Student: The surface this antibody Fv covers is made of helices, a strand and adjoining loops on a diguanylate cyclase domain-containing protein from Rhodococcus.

The target sequence: MSSRPGVGDALVFLIVCPDTASVEEAITLATRITELQIGADSAGHELRFTASVGVAVAGPEETRETLIRRADAAMYHAKATGRGYAVAP

The starting design, our current lead: VH: QVQLVQSGAEVKKPGSSVKVSCRASGGIFSKYSFSWVRQAPGQGLEWMGGIDLVLDTTHYAQKFQGRVTITADASTSTAYMELSSLRSEDTAVYYCARANTLDPDGIIYPGEPFDYWGQGTLVTVSS VL: AIRMTQSPSSVSASVGDRVTITCRASQSINSDLAWYQQKPGKAPKLLIYSASTLQSGVPSRFSGSGSGTDFTLTISSLQPEDFATYYCQQHDIFPLTFGPGTKVDIK

Here is the predicted structure of the unmutated complex.
């Protein structure tokens, strides 16, 4: 995510979790991110944004590189289909 | 064909618990999510919670958190909902409902709509 | 939680009428809205998902539209078997939430 909150109306997030985190906790976080669609800039003006969240939880012996790629694929799939978040298999 | 068959009607006393079953056929049980939706007499639909068997996750509506437990048994292709500390306002028809959360590319969308429903189970709570 | 509202709460219409039911979400749900039909004593039946996609086996007189916060279910020519209560439901994020329902009575 290289967005500036007061400029664009679309943000992308990757939730990448070590294998000690549960998928359920990751989905709870994705839900909270997706639910936060209204905020304020430093001047108090309303900011409206849309987030696309990709979620992946590391498998046993999974490299950081493959974990990030899985989360990124899920995020792009959510963005392409107009969904708030998606989870990598 | 897809079919969800629920256990029969129950009459319960306040303070007790009820466990409703939902046996699924017509698909691979572990590839779906199952939710429980209740409807009090003359009232609308209320989502209670659900279990996603692809992700092995469970989510509950906050109103029912702490009183409801949703489980599944893959060996019998059956989902369960147990509601404890029953009160008269829990009198309702309880439906199980199925959703397909797995898309063809293997991506999972946990919040999908309910394509098939059970016949409903009336639970009556009275003293 | 995302609050869902529906309008009207009830409508009486004649066979052949166009019936329009609206649903509003308290925040954007993208296009993640479903419509269900429920007849007395029966389980709900999925009509439309993803705002506008017709479920298999549902007559083409049903259509859905909208995105974001405002959604519409339209029955283009009301039939006697369409006497039912209609519910919207967001399927964007947990907890999943339903609208309060709209009862359609045939005059």
């Amino acid at each position: 995510m290289s967005s500036r909150p007061g400029v664009g109306d679309a943000l992308v997030f990757l939730i990448v979790c070590p294998d000690t985190a549960s998928v359920e906790e990751a989905i709870t976080l994705a839900t909270r991110i997706t639910e936060l669609q209204i905020g304020a800039d430093s001047a108090g003006h309303e900011l409206r944004f849309t987030a696309s969240v990709g979620v992946a939880v590391a498998g046993p012996e999974e490299t950081r590189e493959t974990l990030i790629r899985r989360a990124d694929a899920a995020m792009y799939h959510a963005k392409a289909t107009g969904r708030g978040y998606a989870v990598a298999p | 064909q897809v079919q969800l068959v629920q256990s029969g009607a129950e009459v319960k006393k306040p303070g007790s618990s009820v466990k409703v079953s939902c046996r699924a056929s017509g698909g691979i049980f572990s590839k779906y999510s199952f939710s429980w939706v209740r409807q009090a007499p003359g009232q609308g639909l209320e989502w209670m919670g659900g279990i996603d068997l692809v992700l092995d996750t469970t989510h509950y509506a906050q109103k029912f958190q702490g009183r409801v437990t949703i489980t599944a048994d893959a060996s019998t292709s059956t989902a369960y909902m147990e509601l404890s500390s029953l009160r008269s306002e829990d009198t309702a028809v309880y439906y199980c409902a199925r959703a397909n959360t797995l898309d063809p590319d293997g991506i999972i969308y946990p919040g999908e709509p309910f394509d098939y429903w059970g016949q409903g189970t009336l639970v009556t709570v009275s003293s | 939680a995302i609050r869902m509202t529906q309008s009207p709460s009830s409508v009486s219409a004649s066979v052949g009428d166009r019936v329009t039911i609206t649903c509003r979400a308290s925040q954007s749900i993208n296009s993640d809205l479903a419509w269900y039909q429920q007849k007395p004593g029966k389980a709900p039946k999925l009509l439309i998902y993803s705002a506008s996609t017709l479920q298999s086996g549902v007559p083409s007189r049903f259509s859905g539209s909208g995105s974001g916060t405002d959604f519409t279910l339209t029955i283009s020519s009301l039939q006697p078997e369409d006497f039912a209560t209609y519910y919207c439901q967001q399927h964007d994020i947990f907890p999943l939430t339903f609208g309060p329902g709209t009862k359609v009575d045939i005059k």

How do they meet?

Tutor: Numbering sequentially along each chain, CDR-H3 lies against target H77, R83 and the Y85–V87 strand. CDR-H2 covers target V23 to I27, while VL reaches T31 to Q37 and the G82 loop. All structures and binding effects here are computed, not measured, and may be mistaken.

Student: VH D105 rests against target H77. Should D105→R go into affinity maturation?

Tutor: No; it is predicted to undermine binding severely. No reliable pose emerges, but a longer, positive side chain may suit the histidine's surroundings poorly.

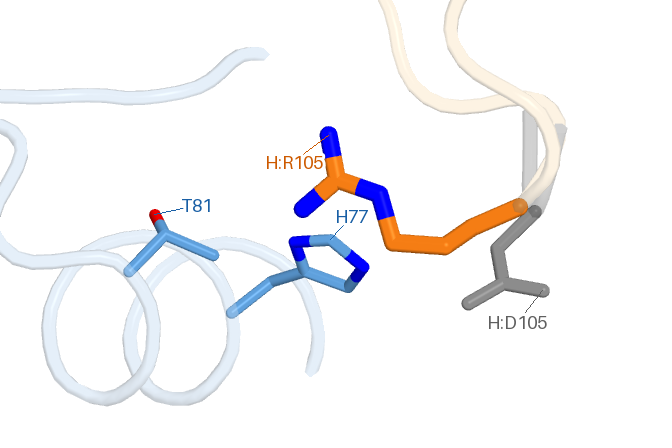
VH D105→R overlaid on the earlier pose near target H77 and T81, with the old side chain gray, the new orange and target residues blue. Dashes in these pictures mark polar contacts in a single prediction; some don't hold up in repeat predictions, and the text doesn't count them.

Student: VH P110 sits against target Y85 and V87. How does P110→V fare against the current lead?

Tutor: Far worse in the prediction, with its placement uncertain. Proline's ring may both fit this hydrophobic patch and hold the loop in shape.

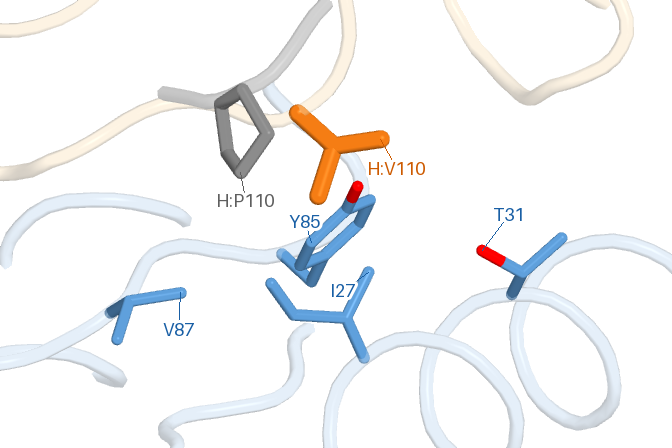
VH P110→V overlaid on the earlier pose near target Y85 and V87.

Student: How does VH P110→L/VL H91→S look? It replaces that proline and a histidine that grazes target R83.

Tutor: Poor; predicted binding deteriorates sharply, and the contacts are unresolved. Losing proline is a plausible cause, though the serine could contribute.

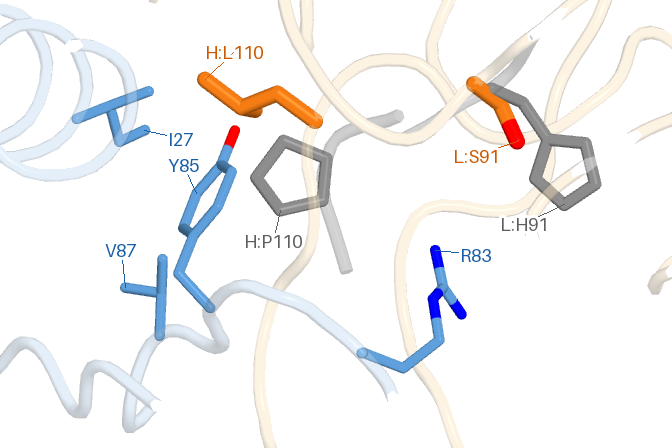
VH P110→L/VL H91→S overlaid on the earlier pose near target R83, Y85 and V87.

Student: VL N30 touches target G82. How would you classify N30→S?

Tutor: As affinity-reducing, by prediction. There is no dependable pose, but serine may be too short to reach that loop.

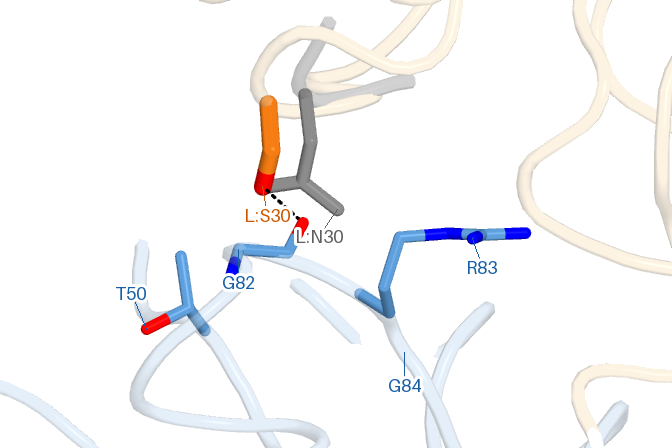
VL N30→S near target G82, R83 and G84.

Student: VH I107 contacts target A74 and H77. Is I107→V worth including?

Tutor: Optional; predicted binding is about unchanged, and the current lead keeps isoleucine. Valine retains target H77 and trades A74 for A86, while VL N30 gains a hydrogen bond to the target G82 backbone. These shifts may balance out.

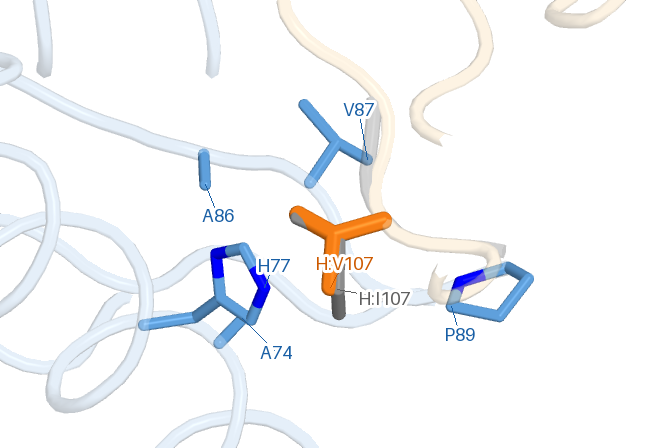
VH I107→V near target A74, H77 and A86.

Student: VH D103 has no steady target contact, and VL D92 only brushes target T34, G84 and Y85. How does VH D103→S/VL D92→E compare?

Tutor: It is expected to fare worse. With no trustworthy pose, the contacts don't explain why, and neither mutation can be singled out.

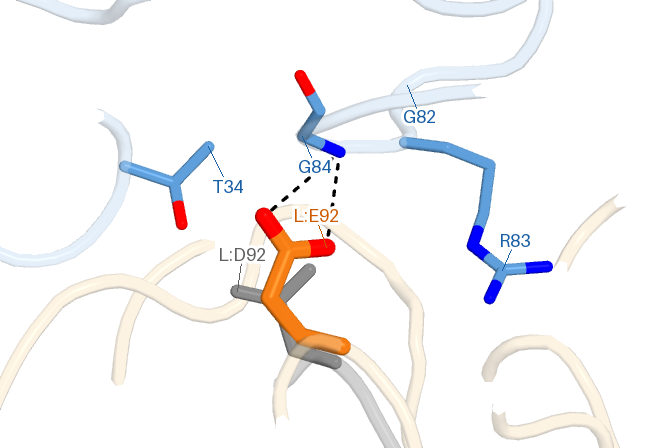
VL D92→E near target T34, R83 and G84.

Student: VH L55 nestles against target V23 and V87. How does VH L55→V/D103→S look?

Tutor: Poor; modelled binding falls steeply, and the binder's position is unclear. Valine may lack leucine's reach into that hydrophobic patch, but its effect isn't isolated.

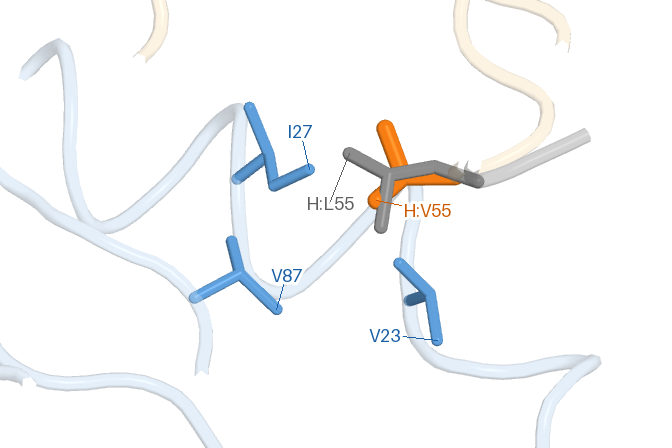
VH L55→V near target V23, I27 and V87.

Student: VL D32 lies against target R83 and forms a salt bridge with it. Which class does D32→N fall into?

Tutor: Predicted affinity-enhancing, so this mutant becomes the current lead. Asparagine hydrogen-bonds to target R83 and the G82 backbone. VL Q27 and N30 gain hydrogen bonds to the backbones of target E35 and G82, respectively, while the VH G111 backbone loses its bond to R83. An amide can donate a hydrogen bond to a backbone carbonyl, which a carboxylate cannot, and that may outweigh the lost charge pair.

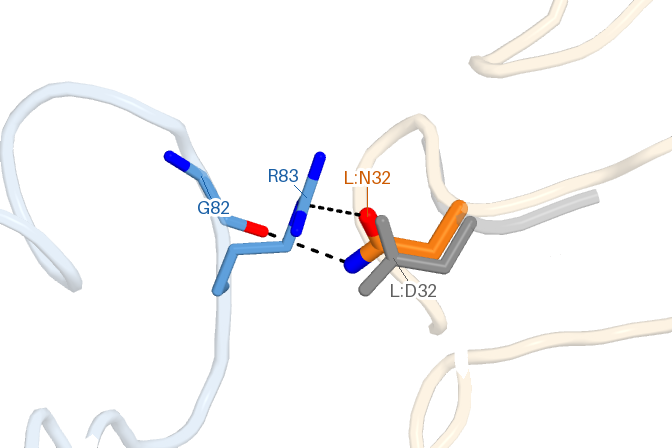
VL D32→N near target G82 and R83.

Student: VH I108 makes a backbone-to-backbone hydrogen bond with target V87. Should I108→Y go forward?

Tutor: No; it is predicted to weaken binding greatly. Its contacts can't be assigned, but a bulky ring might keep the two backbones apart.

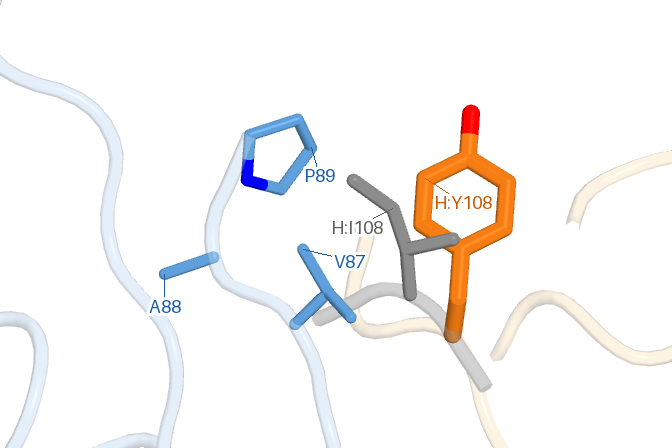
VH I108→Y near target V87, A88 and P89.

Student: How does VH I108→V fare at that same backbone pairing?

Tutor: Better in the prediction, and it joins VL D32→N in the current lead. Valine keeps the pairing and touches target P89. VH L55 also reaches P89, and VH I107 reaches target A88, although hydrogen bonds from VH Y109 to the target H77 backbone and from VL N32 to target R83 disappear. A smaller, strand-friendly side chain may let the loop settle closer.

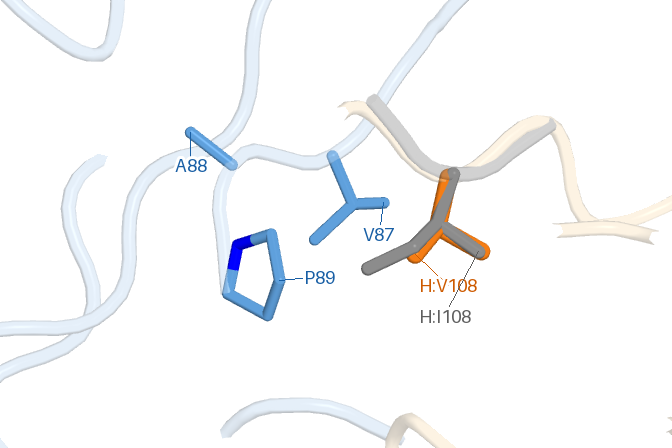
VH I108→V near target V87, A88 and P89.

Student: Beside that valine, VH Y109 leans on target H77, R83 and A86. How does VH V108→K/Y109→T look?

Tutor: Poor; computed binding deteriorates badly, leaving no convincing pose. Lysine brings length and charge to a nonpolar spot, and threonine removes a broad aromatic surface. Either could be responsible.

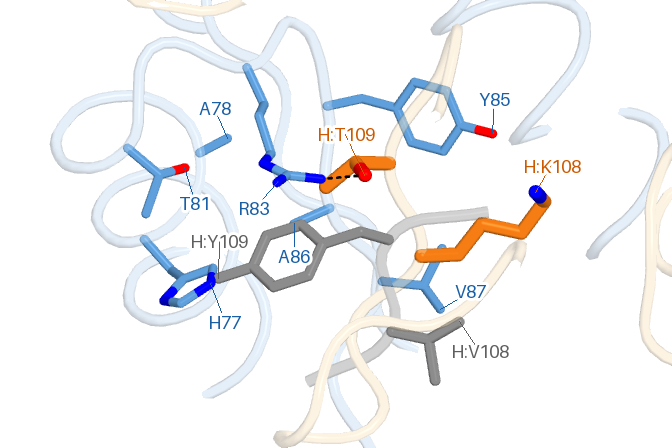
VH V108→K/Y109→T near target H77, R83, A86 and V87.

Student: How would you classify VH Y109→F/E112→M? It changes that tyrosine and a glutamate salt-bridged to target R83.

Tutor: Predicted affinity-reducing. Phenylalanine keeps the ring's contacts, while methionine touches R83 without pairing charges. VH D105 gains a hydrogen bond to target H77, but VH H59, VL A1 and VL I93 lose their links to target E24, E35 and T34, respectively. The missing salt bridge is a likely cause, though the tyrosine's hydroxyl may matter too.

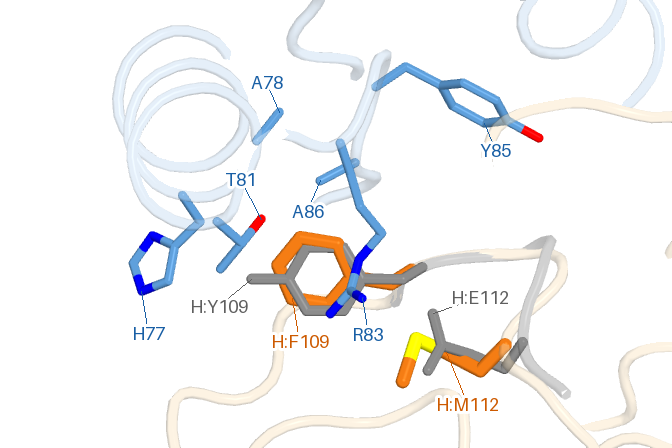
VH Y109→F/E112→M near target H77, T81, R83 and A86.

Student: VL N32 hydrogen-bonds to the target G82 backbone. Does N32→F belong in the maturation round?

Tutor: No; expected binding drops a long way. The ring lies against target G82 and R83 but cannot make that bond. The VL H91 backbone gains a bond to target R83, while that of VL A1 loses one to E35. The site seems to prefer a compact hydrogen-bond donor.

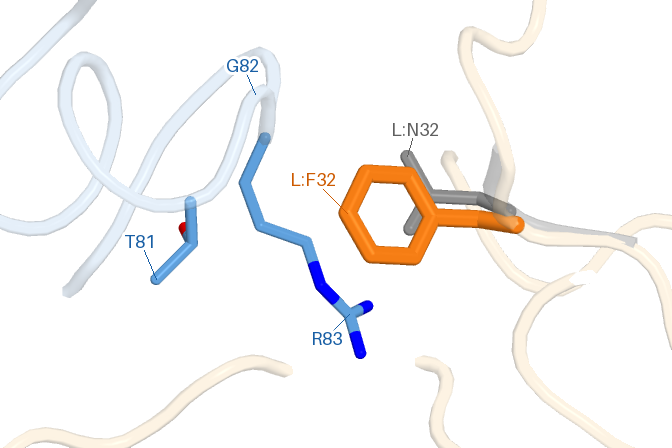
VL N32→F near target T81, G82 and R83.

Student: VH P110 still contacts target Y85 and V87. How does P110→V fare in the current lead?

Tutor: Far worse again, by prediction. Valine keeps Y85 but loses V87, while VH H59 loses target E24 and VL I93 loses target T31. Such scattered losses suggest that proline helps seat the whole Fv.

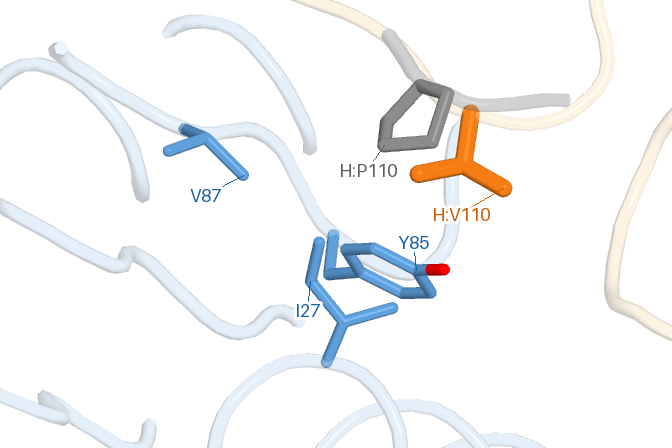
VH P110→V near target I27, Y85 and V87.

Student: VH H59 meets target E24 and I27, while VL D92 still only skims T34, G84 and Y85. How does VH H59→I/VL D92→L look?

Tutor: Promising: predicted binding improves, making this the current lead. Isoleucine keeps both of histidine's contacts, and leucine settles against target T34 and R83. VH T57 loses contact with target E24, as does the VH T58 backbone. Leucine may suit the nonpolar parts of threonine and arginine, and isoleucine may suit target I27, but neither mutation can take the credit alone.

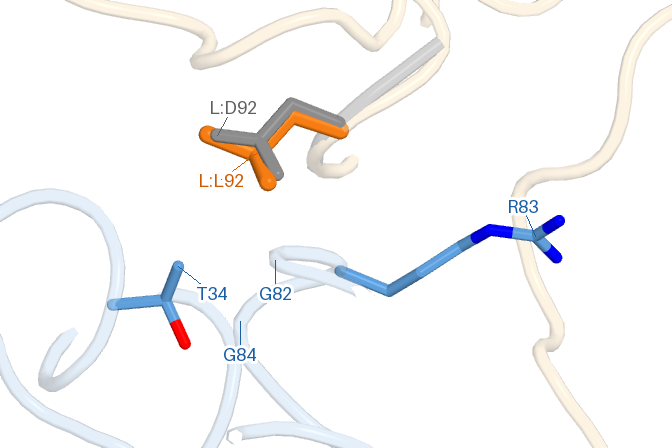
VL D92→L near target T34, R83 and G84.

Student: Which design comes out best overall?

Tutor: That mutant, carrying VH H59→I/I108→V and VL D32→N/D92→L. It is predicted to bind far better than the start, with a confidently modelled interface.

Its sequence: VH: QVQLVQSGAEVKKPGSSVKVSCRASGGIFSKYSFSWVRQAPGQGLEWMGGIDLVLDTTIYAQKFQGRVTITADASTSTAYMELSSLRSEDTAVYYCARANTLDPDGIVYPGEPFDYWGQGTLVTVSS VL: AIRMTQSPSSVSASVGDRVTITCRASQSINSNLAWYQQKPGKAPKLLIYSASTLQSGVPSRFSGSGSGTDFTLTISSLQPEDFATYYCQQHLIFPLTFGPGTKVDIK

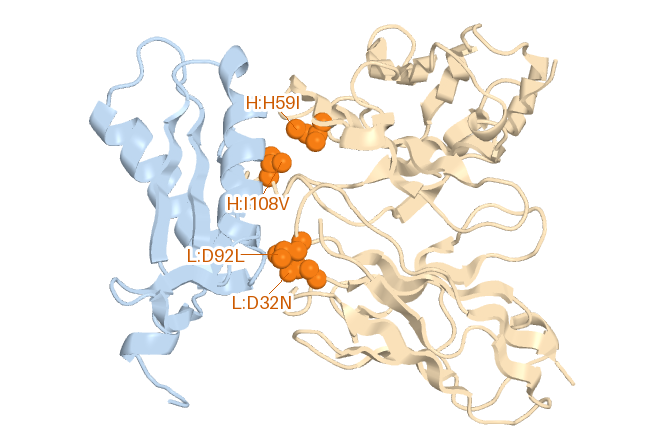
The whole final complex, with the target pale blue, the binder pale orange and side chains that differ from the start as orange spheres.

Student: So what does this target want from a binder?

Tutor: The predictions favor a CDR-H3 fitted closely to the target's strand: a small valine at VH 108 pairing backbones with V87, tyrosine at VH 109 across H77, R83 and A86, and proline at VH 110 against Y85 and V87. They support keeping VH D105 and probably the VH E112 salt bridge, while VH 107 accepts isoleucine or valine.

At the target's G82 loop, they favor asparagines at VL 30 and 32 that hydrogen-bond to the backbone. Aliphatic side chains at VH 55, VH 59 and VL 92 also look suitable, though that evidence comes from paired mutations. They argue against replacing VH P110, shortening VL N30, putting arginine at VH 105, or placing bulky rings at VH 108 or VL 32.